The target was a response regulator receiver from Zunongwangia.

Target sequence: MPKTFHTYIIDDDPVFIFGLKFLLNMENFAQQIKTFANGEEAIAELQKNKKLPEIIFLDLNMPVMDGWEFLDWFVLQEKLAPIAIYVTSSSIDPRDLDRVKKYGAKIRGYLYKPLHKEQIDNIRKDVEE

Starting nanobody, numbered sequentially along the chain: QVQLVESGGGLVQAGGSLRLSCAASGATSSVNIYTWFRQAPGKEREFVAAVNWIGGRTTYLPSVKGRFTISRDNAKNTVYLQMSSLKPEDTAVYYCGGKSSFINFRKDSGYYWGQGTQVTVSS

Nothing was measured in the lab: all structures were computed, and each effect was judged by how a prediction model scored the interface.

The first variant combined N32F in CDR1 with K99L in CDR3, and the modelled interface improved. N32 had made no stable contact, whereas F32 lay against target Y112. L99 gave up the lysine's hydrogen bond and packing with Y112 and met target L97 instead. Nonpolar side chains plausibly suited this hydrophobic surface, although neither substitution was tested alone. This variant became the parent.

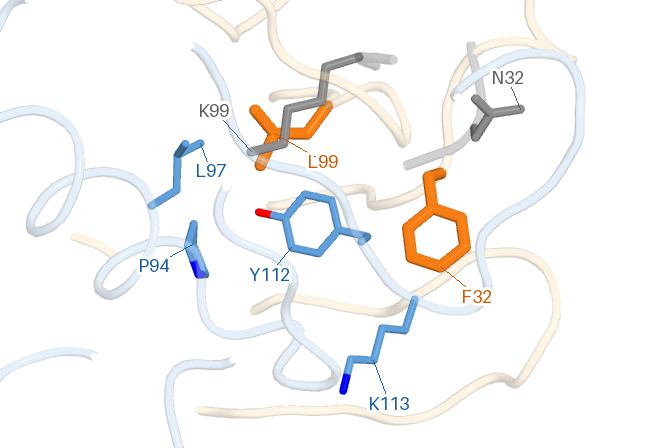
K99L and N32F near target L97 and Y112, with old side chains in gray, new ones in orange and target residues in blue. Dashes in these pictures mark polar contacts in a single prediction; the description keeps to bonds found in a majority of the models.

F105I, in CDR3, gave a poorer predicted binder. The phenylalanine had contacted target L97, V100, K101 and I107 through Y110. Isoleucine kept the backbone hydrogen bond to target R108, but its packing shrank to R108 and G109, suggesting that it was too small to fill the site.

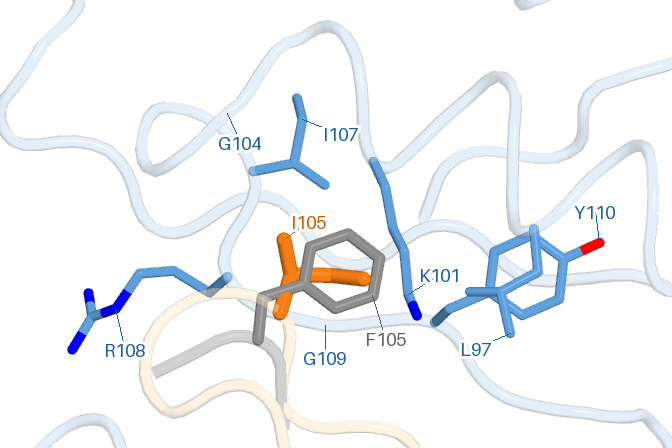
F105I with target L97, K101 and I107 through Y110.

With A50I and T59K in CDR2 and N104L in CDR3, predicted affinity fell sharply. No reliable binding pose emerged, so the cause was uncertain. In the parent, A50 had grazed target I92 and P94, T59 had rested against I92 and D93, and N104 had formed a hydrogen bond to D126 that a leucine side chain cannot make.

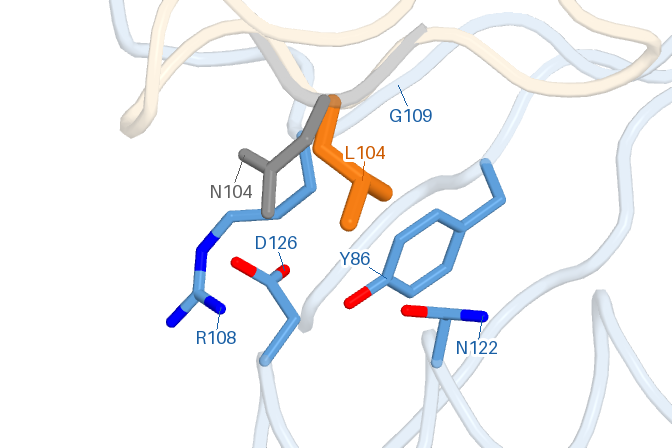
N104L with target Y86, R108, N122 and D126.

The CDR3 variant F102L, I103Y and S109A was far inferior by the score. F102 had nestled among target Y86, L111, N122 and I123, whereas leucine reached only L111 and Q119. Y103 kept the backbone hydrogen bond to target Y110 but traded contact with Y112 for L97 and K101, while A109 lost the serine's backbone hydrogen bond to K101. Reduced packing at position 102 may have contributed.

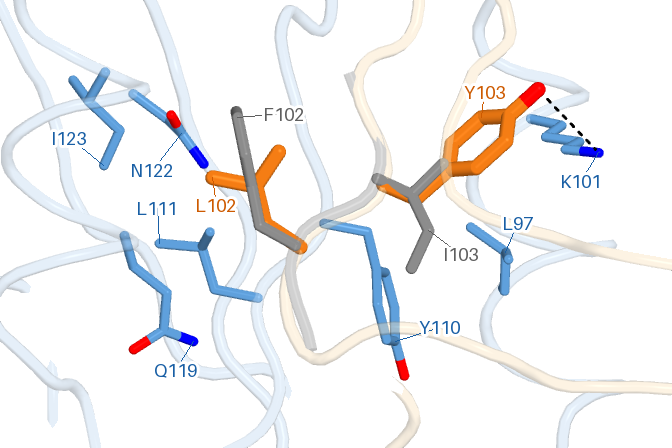
F102L and I103Y with target L97, K101, Y110, L111 and Q119.

The modelled interface also deteriorated greatly with F102Y, I103L and F105W, and the nanobody could not be placed with confidence. Both phenylalanines had occupied largely hydrophobic sites, and I103 had paired its backbone with target Y110. An added hydroxyl or a larger ring may have fitted poorly, but no contacts were available to show this.

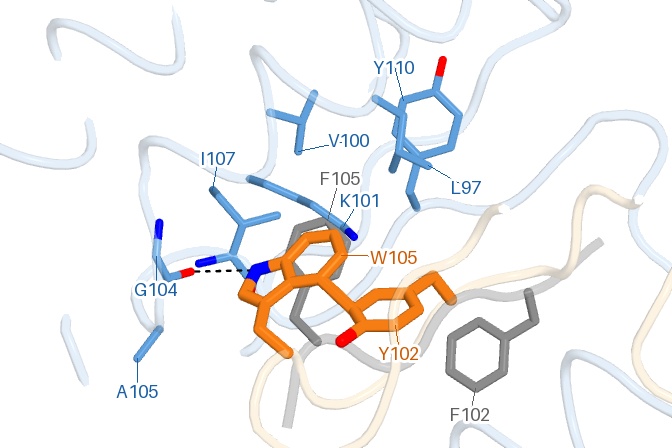
F105W and F102Y with target L97, V100, K101, I107 and Y110.

Pairing R57H in CDR2 with S109D in CDR3 lowered predicted affinity. R57 had hydrogen-bonded to the backbone of target S90 and leaned on I92, while histidine only brushed I92. D109 lacked the serine's backbone hydrogen bond to target K101, and binder Y111 switched its hydrogen bond from target D98 to K101. Which change mattered was unclear.

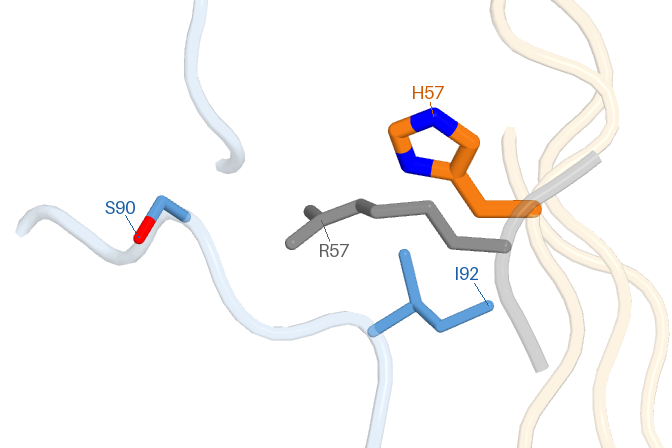
R57H with target S90 and I92.

L99T with R106H, both in CDR3, was inferior to the parent by the score. Threonine kept little of the leucine's contact with target L97. R106, although close to the like-charged target R108, had formed a salt bridge and a hydrogen bond with D126, and the shorter, mostly neutral histidine made neither. Either loss could explain the decline.

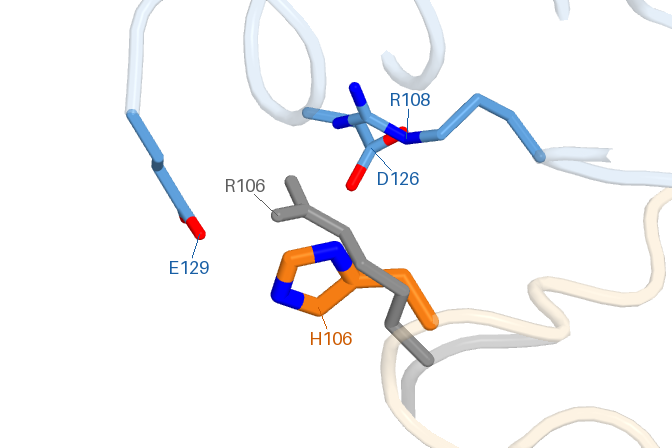
R106H with target R108, D126 and E129.

A much poorer predicted binder resulted from F32M and I33T in CDR1 together with R57L. M32 still lay against target Y112. However, I33 had bridged target I92 and Y112, and the smaller, more polar threonine only skimmed I92. L57 lost the hydrogen bond to target S90 and most contact with I92. Thinner hydrophobic cover over I92 was one possible cause.

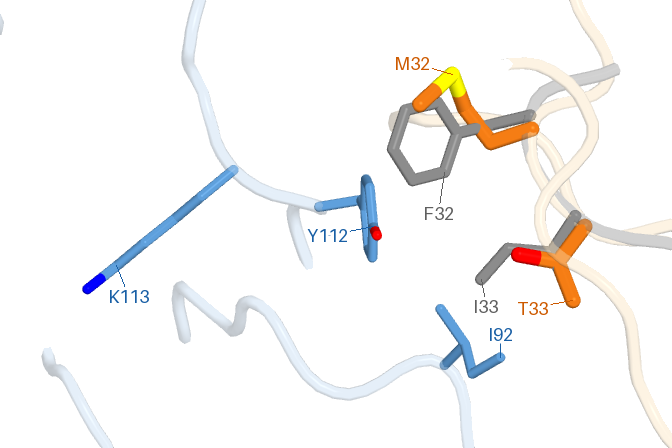
I33T and F32M with target I92, Y112 and K113.

Predicted affinity rose with the single CDR3 substitution Y111R. The tyrosine had contacted target P94 and L97 and hydrogen-bonded to D98. Arginine stayed against L97 and formed a salt bridge with D98, and binder D108 gained another with target K101. Complementary charges along this helix probably accounted for the gain, and the variant became the new parent.

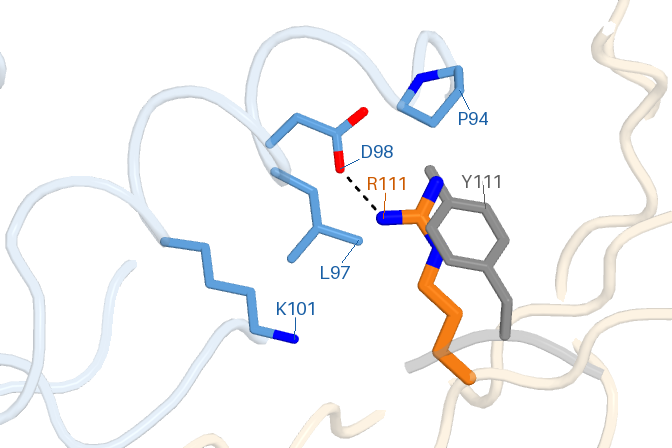
Y111R with target P94, L97, D98 and K101.

T35Y in CDR1 with I103V left the score essentially unchanged. Tyrosine made fuller contact with target P94 than threonine had. Valine retained contact with target L97 and the backbone hydrogen bond to Y110, but no longer packed against that residue. The effects may have been small or may have cancelled, and the parent was kept.

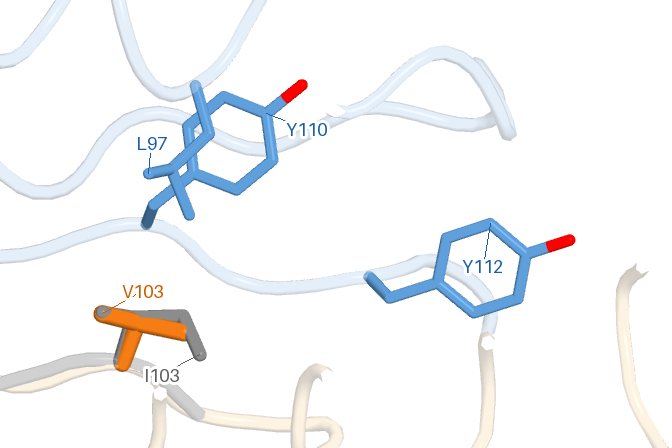
I103V with target L97, Y110 and Y112.

F32M alone made no appreciable difference to the modelled interface, even though methionine failed to hold the phenylalanine's contact with target Y112. That contact therefore appeared dispensable in this parent, which pointed toward I33T or R57L as the source of the earlier large decline.

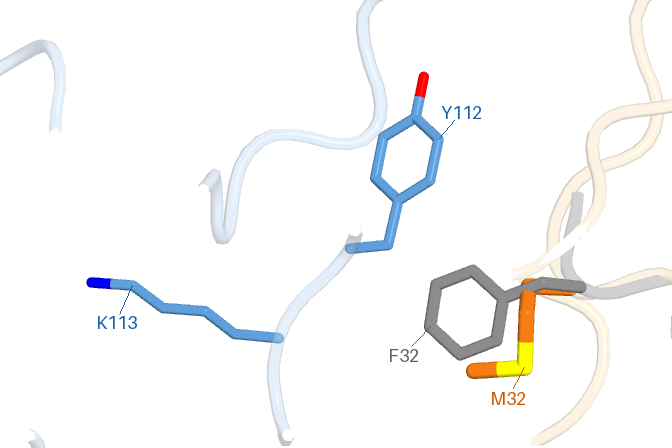
F32M with target Y112 and K113.

Predicted affinity held level with R57Y and the CDR3 substitution S101A. Y57 lost the hydrogen bond to target S90 and had only marginal contact with I92, suggesting that the arginine was not essential. A101 preserved the serine's hydrogen bonds to target Y112 and Q119, which used the binder's backbone, and added packing against Q119. Neither substitution was carried forward.

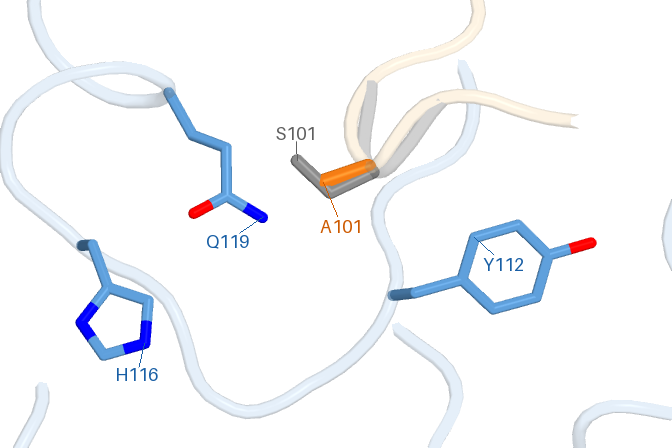
S101A with target Y112, H116 and Q119.

F32L combined with A50P made the modelled interface deteriorate markedly. L32 still reached target Y112, but P50 lost the alanine's light contact with I92 and P94, and the pose shifted. Framework residues F37 and F47 lost their contacts with target P94 and R95, respectively, while new contacts formed elsewhere. Since position 32 had tolerated methionine, the likelier cause was proline distorting the strand leading into CDR2.

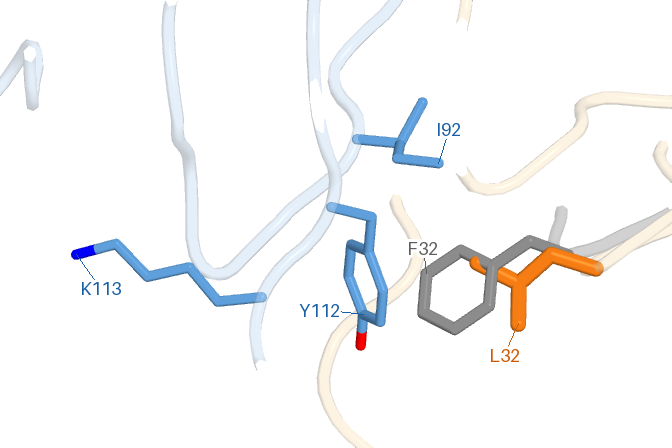
F32L with target I92, Y112 and K113.

N52Y in CDR2, with S100Y and D108W in CDR3, scored far below the parent and yielded no dependable pose. N52 had sat against target I92, S100 had just reached Y112, and D108 had formed the salt bridge with K101. The aromatic replacements may have crowded the interface, and tryptophan could not supply the charge pair.

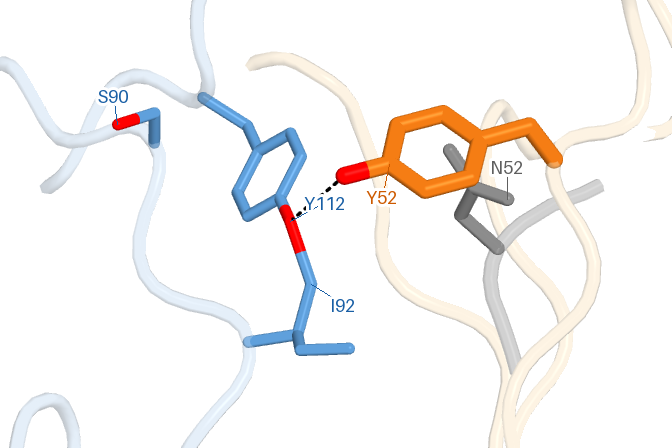
N52Y with target S90, I92 and Y112.

F102I was neither better nor poorer as a predicted binder. Isoleucine lost target Y86 but kept L111, N122 and I123 and added Q119. The site thus seemed to need hydrophobic bulk more than an aromatic ring. The parent retained F102.

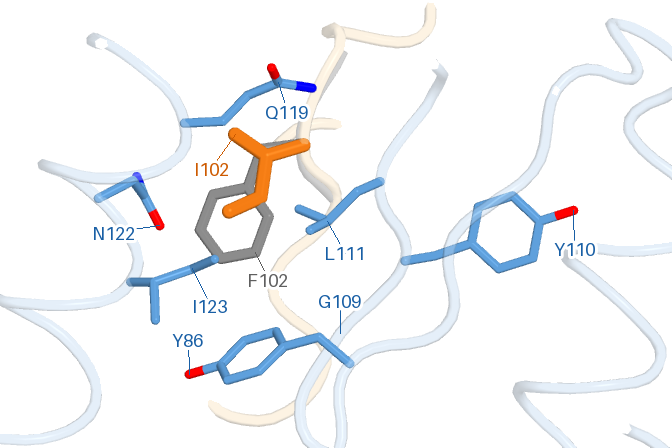
F102I with target Y86, L111, Q119, N122 and I123.

Predicted affinity dropped steeply with T35W, S100E and S101V, for which no convincing complex was modelled. T35 and S100 had lain at the edge of target P94 and Y112, respectively, and S101 had paired its backbone with Y112. Each replacement was larger, and a branched valine might have disturbed that pairing, but the cause could not be assigned.

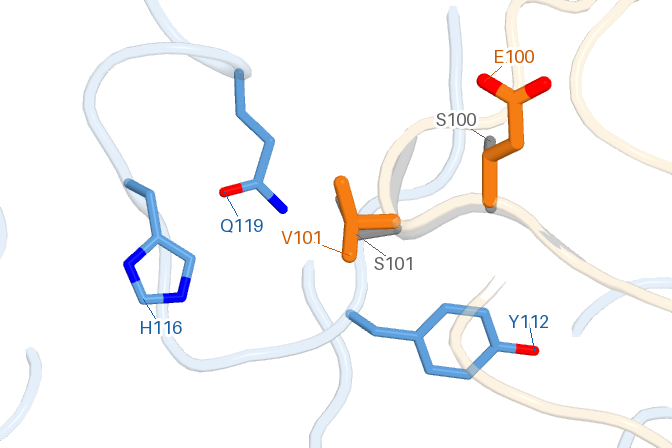
S101V and S100E with target Y112, H116 and Q119.

The combination of I33V, N52Q and I103V was superior by the score and replaced the parent. V33 kept contact with target I92 but released Y112, and Q52 lay against I92 as asparagine had. V103 kept L97 and the backbone hydrogen bond to target Y110 while losing its packing there. No new contact explained the gain, and no single substitution could be credited.

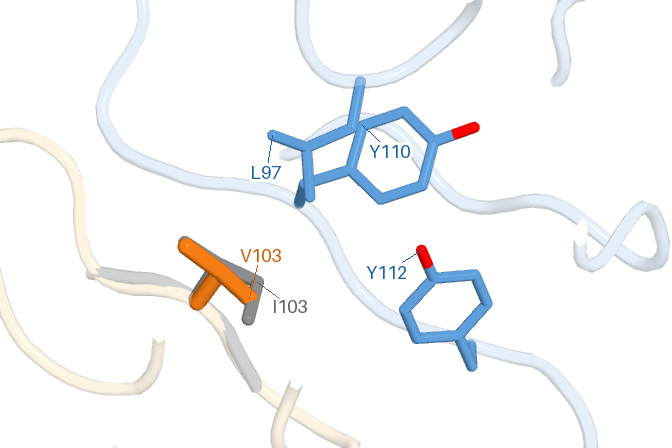
I103V with target L97, Y110 and Y112.

The best design overall carried N32F, I33V, N52Q, K99L, I103V and Y111R. Its interface was modelled with confidence and was far superior to the starting one by the score.

Final sequence: QVQLVESGGGLVQAGGSLRLSCAASGATSSVFVYTWFRQAPGKEREFVAAVQWIGGRTTYLPSVKGRFTISRDNAKNTVYLQMSSLKPEDTAVYYCGGLSSFVNFRKDSGRYWGQGTQVTVSS

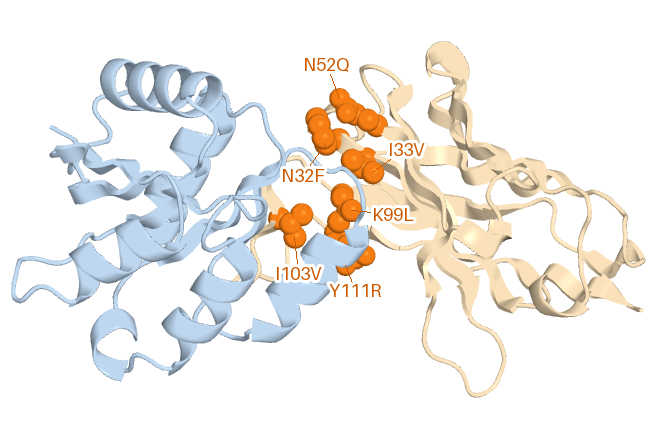
The final complex, with the target in pale blue, the binder in pale orange and side chains that differ from the start as orange spheres.

Overall, the predictions favored a CDR3 that paired its backbone, at positions 101, 103 and 105, with target Y112, Y110 and R108. Its side chains were best as serine or alanine at 101, phenylalanine or isoleucine at 102 against target L111 and I123, valine or isoleucine at 103, and phenylalanine at 105 against target L97, V100 and I107. Around this core, the best design had leucine at 99 and matching charges: binder R111 with target D98, binder D108 with target K101, and binder R106 and K107 with target D126 and E129. Binder V33, Q52 and T59 covered target I92, and framework F37 and F47 covered P94, while positions 32 and 57 tolerated some change.

The clearest substitution to avoid was the smaller isoleucine at binder position 105. On weaker evidence, drawn from combined substitutions, the predictions also disfavored threonine at 33 or 99, proline or isoleucine at 50, loss of the polar partners for target D126, and several bulkier side chains introduced together.